Side-chain changes in a nanobody directed at a DUF4258 domain protein

A tyrosine stands near the start of a beta strand, just ahead of a run of leucine and isoleucine, on the DUF4258 domain-containing protein from the Parcubacteria group. This strand, with the neighbouring helix end, loops and strands, forms the site addressed here by a 126-residue nanobody (VHH). All structures are computed models of the two proteins together, and every binding outcome is a prediction drawn from them, not a measurement.

Target sequence: MAEDLPIIFSRHALLKLEHRNLTKEMVVAVITKPSYLILAGDKFHAYRRLGKLYLKVIFVRTTNVIIVLTQHFVKKVP

Starting nanobody sequence: QVQLVESGGGLVQAGDSLRLSCAASGRTLRLPLMAWFRQAPGKEREFVAAILWISTSTYYADSVRGRFTISKDNAKNTVNLRMNSLKSEDTAIYYCAAALALRDPDKIPASDFKYWGQGTQVTVSS

Predicted structure:
């Protein structure tokens, strides 16, 4: 089985989850099974289709962890 | 930048198994999407299998689904292709490739890939 890195959330991302009524589980699904994923500079931008919208997650990867920076809904992928 | 080196090719009999490895190195060790493509004489490169470095998501061409398995080893920084039940039509040069993006999980064209290895020959005799 391939190894998965643990996913942690920045303080900013945690606040945005509560404000936007999103769950950690929704964000993890975007990271693990994206509809569209791109590495832009040192940040990953991942999108997963959820109905008519996409949930967008921006994260960074270190050697040992994935750190979620922010997440929000968008109408389309790039 | 990113260097990809394939190994494990060779001459085998139909029905045999073979394991290919792709070692990745460079400043950006792991791009989000890694894949195997192959090219038979007189044909264009065709998609075989792909894997995300971030997760366990894998993607296969219909012609190899159920026979080939793509996997990764994060500690060794490698991507592997185990090929079971090999057929003569699997004869090709196999290339490891890396892309900056997964754009469509249902269609993974060679044109999306920026980095390529030199290839390893797999020959399957009857």
């Amino acid at each position: 089985m391939a190894e998965d890195l643990p996913i942690i959330f920045s303080r900013h991302a945690l606040l945005k989850l509560e404000h936007r009524n999103l769950t950690k589980e929704m964000v993890v699904a975007v990271i693990t099974k994206p509809s569209y994923l791109i590495l832009a500079g040192d940040k990953f931008h991942a999108y997963r289709r959820l109905g008519k919208l996409y949930l967008k997650v921006i994260f960074v990867r270190t050697t040992n962890v994935i750190i979620v920076l922010t997440q929000h809904f968008v109408k389309k992928v790039p | 930048q990113v260097q990809l080196v394939e190994s494990g090719g060779g001459l085998v009999q139909a029905g045999d198994s073979l394991r290919l490895s792709c070692a990745a190195s460079g400043r950006t060790l792991r791009l989000p999407l890694m894949a195997w493509f192959r090219q038979a004489p007189g044909k264009e490169r065709e998609f075989v299998a792909a894997i995300l470095w971030i997760s366990t998501s894998t993607y296969y061409a219909d012609s190899v689904r159920g026979r080939f398995t793509i996997s990764k080893d994060n500690a060794k920084n490698t991507v592997n292709l185990r090929m079971n039940s090999l057929k003569s039509e699997d004869t090709a040069i196999y290339y490891c490739a890396a892309a900056l993006a997964l754009r469509d999980p249902d269609k993974i064209p060679a044109s999306d890939f920026k980095y390529w290895g030199q290839g390893t020959q797999v020959t399957v005799s009857s």

Residues are numbered sequentially along each chain, not by an antibody scheme. The binder's CDR3 lies along the strand bearing target Tyr36, CDR2 reaches target Thr32 at the helix end, and CDR1 sits by target Leu37 and Leu39. Each design alters the parent, meaning the best sequence so far, and is compared with it.

The first design makes the change S55D in CDR2, where Ser55 rests against target Thr32 and hydrogen-bonds to its backbone. Once S55D is in the sequence, affinity is predicted to be far lower. The model finds no reliable placement for the variant. Aspartate cannot donate a hydrogen bond as serine does, and its charge is probably unwelcome near the backbone carbonyls that end a helix.

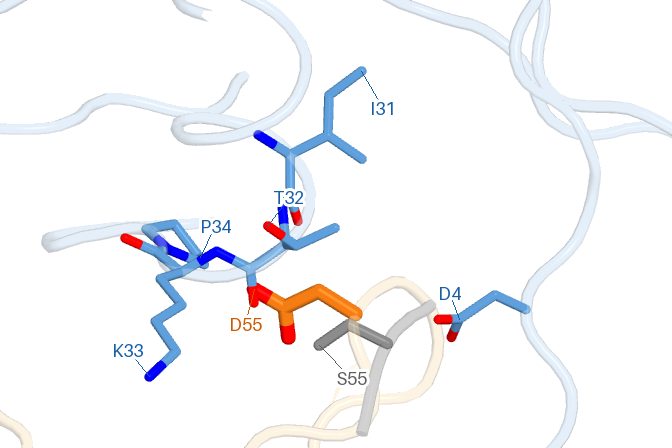
S55D laid onto the parent's pose near target Asp4, Ile31, Thr32, Lys33 and Pro34, with the old side chain gray, the new one orange and the target blue. The close-ups each come from a single predicted structure, whose polar contacts are dashed; the discussion ignores those that don't recur across predictions.

L52V shortens a CDR2 leucine that lies against target Pro34 and Leu37. The predicted binding outcome, with the parent as the point of comparison, is a loss. The variant's docking is uncertain, but valine, which branches right beside the backbone, may fit this nonpolar patch less well.

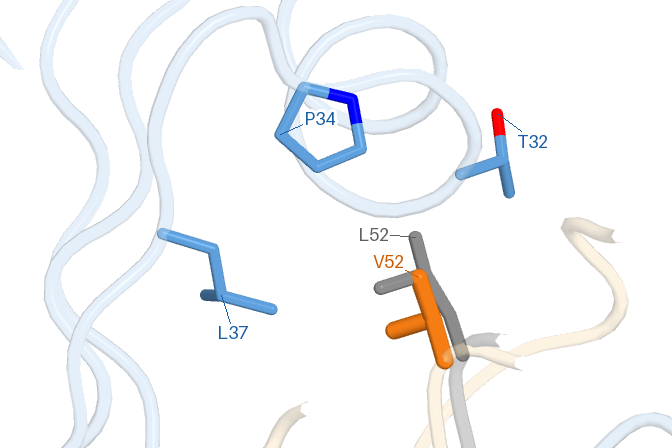
L52V beside target Thr32, Pro34 and Leu37.

S57D replaces another CDR2 serine that hydrogen-bonds to the backbone of target Thr32. Against the parent, this variant loses heavily on predicted affinity. No dependable complex emerges. As at position 55, a carboxylate may be poorly accommodated at the helix end, even with target Lys33 nearby.

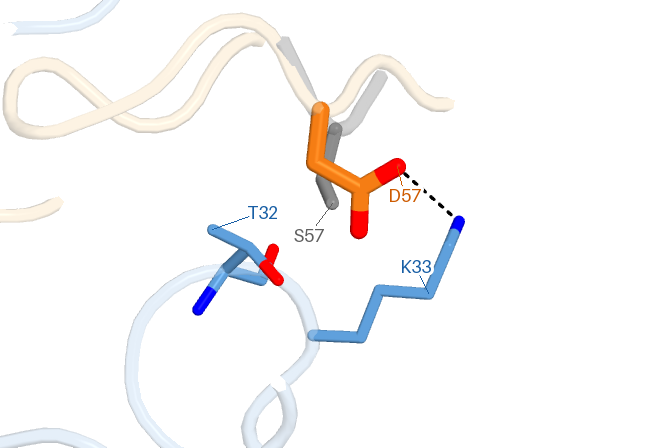
S57D beside target Thr32 and Lys33.

In CDR1, P32K replaces a proline that contacts target Leu37 and Leu39. With lysine in place, affinity is expected to be much lower. The binding geometry is left unresolved; a long, charged side chain is plausibly a poor match for a surface of leucines.

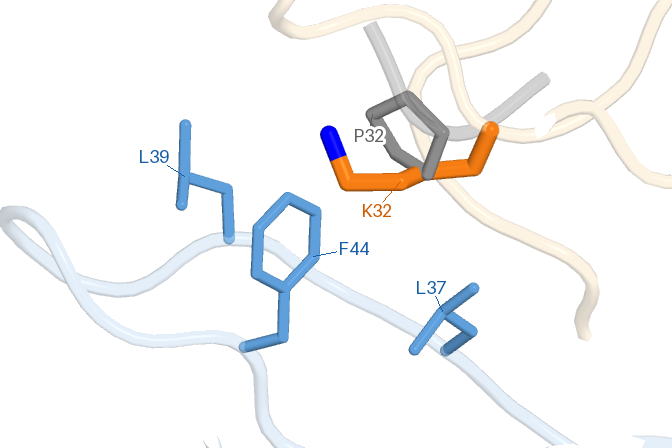
P32K beside target Leu37, Leu39 and Phe44.

S55E returns to the serine that touches target Thr32 and bonds to its backbone. The computed outcome relative to the parent is a large loss, again without a trustworthy model of the complex. Glutamate's extra reach offers no rescue, which suggests that the negative charge, the added bulk or the missing hydroxyl is the difficulty for both acids.

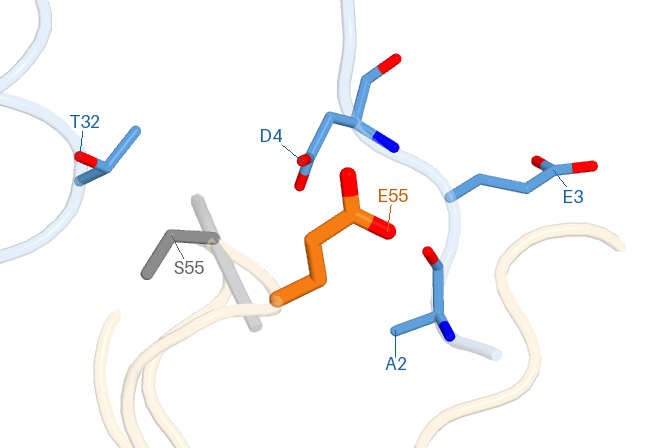
S55E laid onto the parent's pose near target Ala2, Glu3, Asp4 and Thr32.

L100T alters a CDR3 leucine that only grazes target Leu37, Ile38 and Leu39. Against the parent, the variant ties on predicted affinity and is not kept. Thr100 forms a main-chain hydrogen bond with the backbone of target Leu39. Such a bond needs no particular side chain, which may explain the indifference.

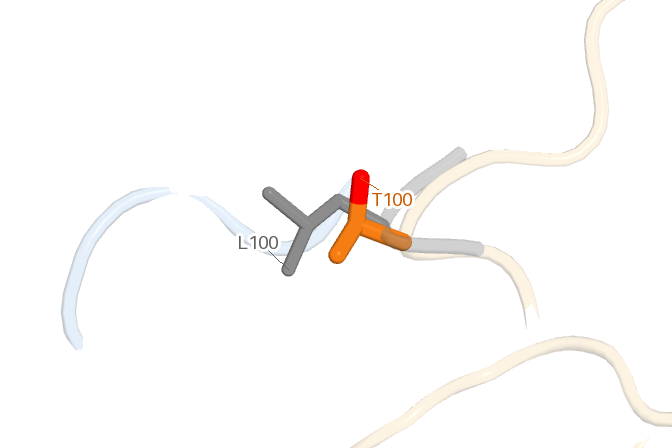
L100T, with no target residue near enough to be drawn.

R103F changes the CDR3 arginine that lies against target Tyr36 and hydrogen-bonds to it. Once phenylalanine is in the sequence, modelled affinity is far lower. The variant cannot be placed on the target with any assurance. An aromatic ring could in principle stack on tyrosine, but it lacks arginine's hydrogen-bond donors and positive charge, and this pairing appears to need that polar character.

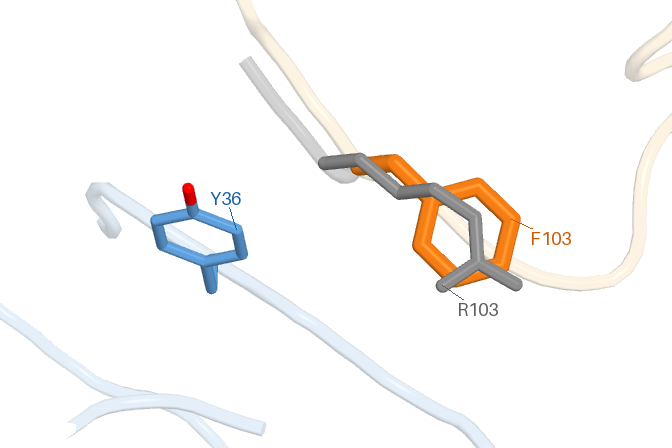
R103F beside target Tyr36.

L102M concerns the adjacent CDR3 residue, whose backbone hydrogen-bonds to that of target Leu37. The predicted outcome is a wash, and the parent stands. Met102 preserves the bond and adds contact with target Pro34. Flexible, nonpolar methionine seems simply to stand in for leucine.

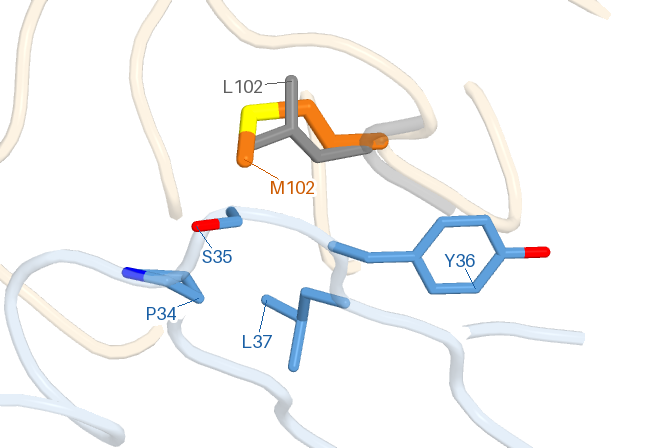
L102M beside target Pro34, Ser35, Tyr36 and Leu37.

P32A revisits the CDR1 proline that meets target Leu37 and Leu39. Against the parent, the variant wins by a wide margin on predicted affinity, and it becomes the new parent. Ala32 touches only Leu37, but the surrounding loop makes new contacts. Binder Leu29 now meets target Arg61 and Thr62, while binder Arg30 leaves the like charge of Arg61 and settles against target Leu39. Removing the proline ring probably frees the loop to rearrange. Lysine also removes that ring, so the small, uncharged side chain seems to matter too.

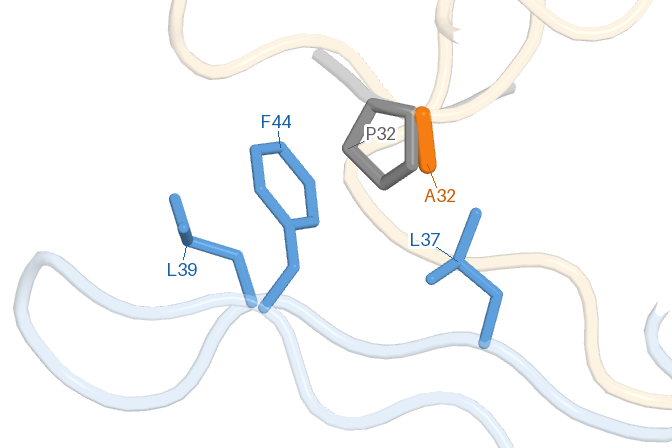
P32A beside target Leu37, Leu39 and Phe44.

L52I exchanges the CDR2 leucine, which in this parent contacts target Pro34, for its isomer. With isoleucine present, affinity is predicted to be far lower. Ile52 still touches Pro34, so the contacts do not explain the result. Isoleucine and valine both branch at the beta carbon, and that shape may suit the position poorly.

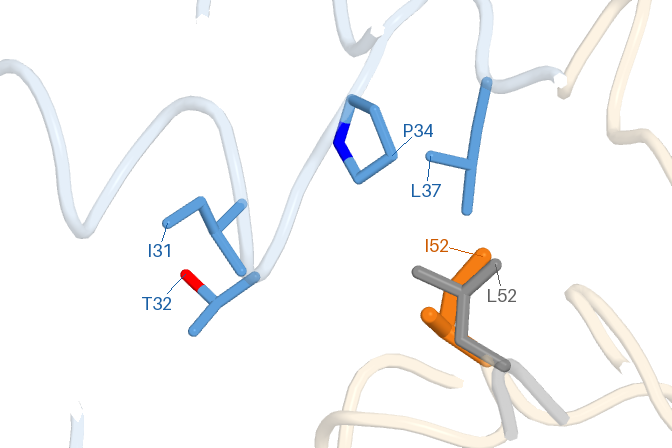
L52I beside target Ile31, Thr32, Pro34 and Leu37.

R30S shortens the CDR1 arginine now lying against target Leu39. The expected binding outcome, measured against the parent only in the model, is essentially even, and the change is set aside. Ser30 merely brushes target Leu39 and Phe44, implying that the arginine's contact contributes little.

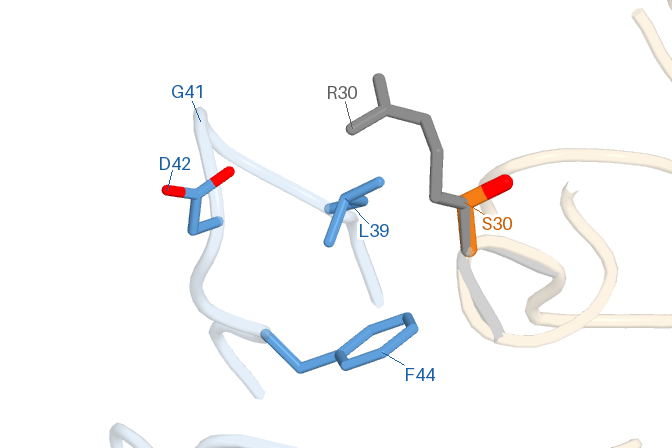
R30S beside target Leu39, Gly41, Asp42 and Phe44.

T56N changes a CDR2 threonine in contact with target Glu3, near the amino terminus. The variant ties with the parent on computed affinity and is not adopted. Asn56 hydrogen-bonds to target Asp4 instead. One polar residue appears to serve as well as the other at this acidic edge.

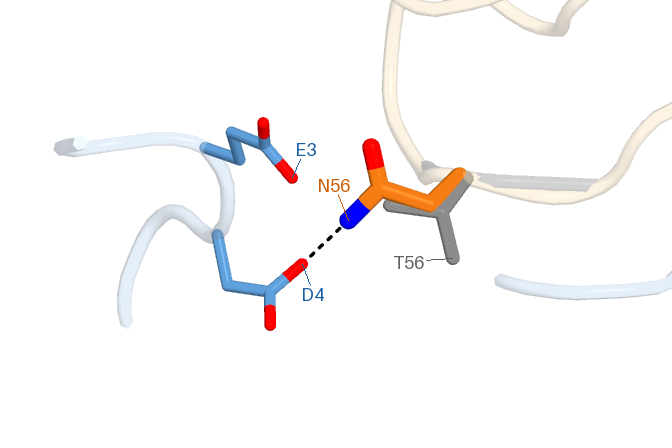
T56N beside target Glu3 and Asp4.

I54Y enlarges a CDR2 isoleucine that sits against target Phe44, Phe59 and Arg61. Once tyrosine is in the sequence, predicted affinity is about unchanged, so the parent remains. Tyr54 hydrogen-bonds to the backbone of target Ile31 and contacts Ile31, Leu37, Phe59, Arg61 and Ile66, but binder Ser55 loses its bond to target Thr32. The gains and that loss may cancel.

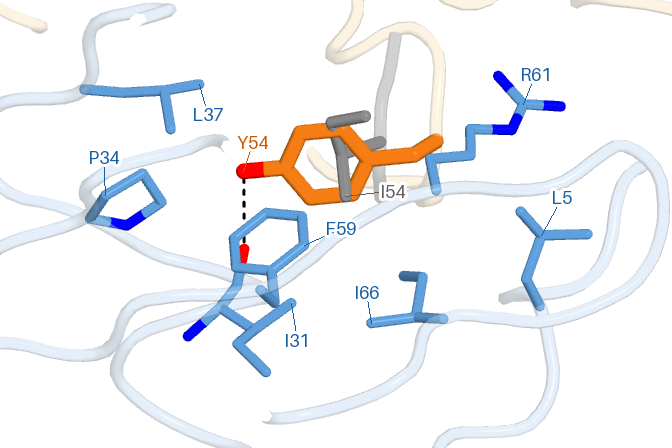
I54Y among target Leu5, Ile31, Pro34, Leu37, Phe59, Arg61 and Ile66.

L102V alters the CDR3 leucine whose main chain pairs with target Leu37. The predicted outcome relative to the parent is a loss. Val102 keeps that bond and adds contact with Leu37, yet the backbone bond that this parent makes between binder Leu100 and target Leu39 disappears. Unlike leucine and methionine, valine is beta-branched, and it may nudge CDR3 away from the strand.

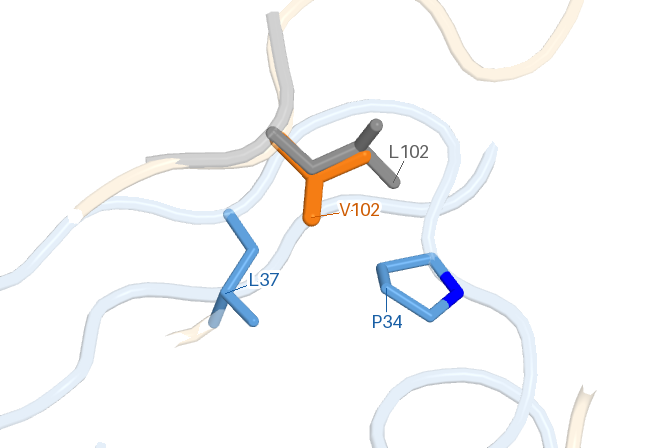
L102V beside target Pro34 and Leu37.

S57A removes the CDR2 hydroxyl of Ser57, a residue hydrogen-bonded to the backbone of target Thr32. Against the parent, the variant draws level on predicted affinity and is not retained. Ala57 makes only glancing contact with target Thr32 and Lys33. The bond thus seems dispensable, and the earlier loss with aspartate more likely reflects charge or size.

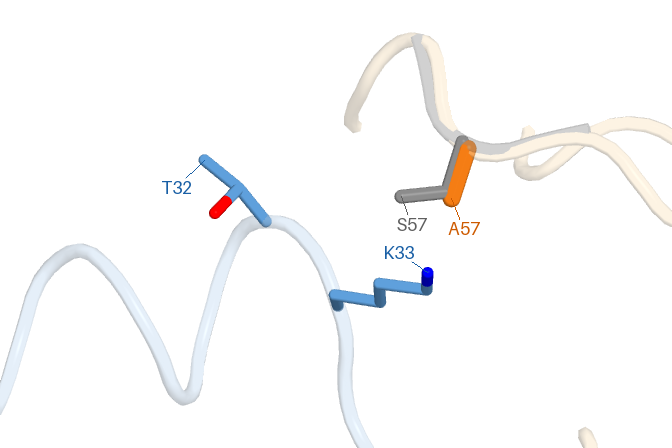
S57A beside target Thr32 and Lys33.

I54T places a smaller, polar residue where the CDR2 isoleucine contacts target Phe44, Phe59 and Arg61. With threonine in the sequence, affinity is predicted to be higher, and the change is carried forward. Thr54 stays against both phenylalanines but no longer touches Arg61. The contacts alone do not account for the gain; a compact side chain may let the loop seat more comfortably than isoleucine or tyrosine does.

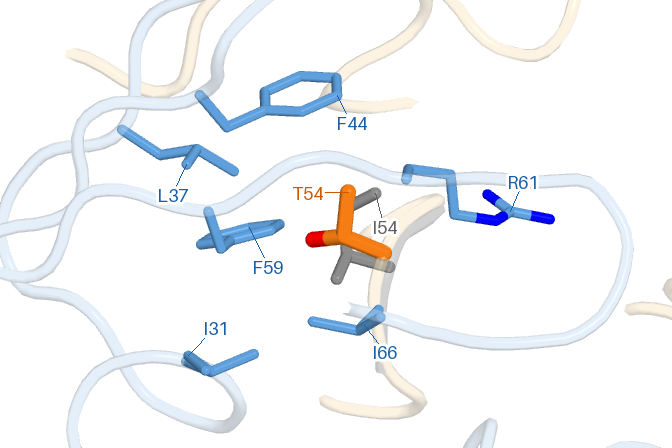
I54T among target Ile31, Leu37, Phe44, Phe59, Arg61 and Ile66.

The best design overall is P32A + I54T, which has a confidently modelled interface and is predicted to bind far better than the starting nanobody.

Final sequence: QVQLVESGGGLVQAGDSLRLSCAASGRTLRLALMAWFRQAPGKEREFVAAILWTSTSTYYADSVRGRFTISKDNAKNTVNLRMNSLKSEDTAIYYCAAALALRDPDKIPASDFKYWGQGTQVTVSS

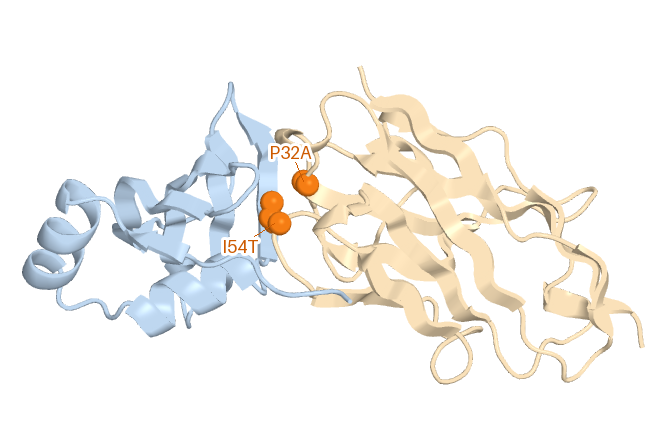
The whole final complex, with the target pale blue, the binder pale orange and the side chains that differ from the start as orange spheres.

Against this target, the predictions favor a CDR3 that pairs its backbone with the strand, through binder Leu100 with target Leu39 and binder Leu102 with target Leu37, and that presents Arg103 to target Tyr36. Position 100 accepts threonine and position 102 methionine. In CDR1 they favor a small, uncharged residue at position 32, with the loop bringing Leu29 against target Arg61 and Thr62. In CDR2 they favor Leu52 against target Pro34, a compact threonine at position 54 against target Phe44 and Phe59, and Ser55 at the backbone of target Thr32, with serine or alanine at position 57. Binder positions 30 and 56 tolerate the polar substitutes tried. The models argue against acidic residues at binder positions 55 and 57, beta-branched residues at 52 and 102, lysine or proline at 32, and phenylalanine at 103. Throughout, they reward side chains that appear to let the loops settle, more than those that simply add contacts.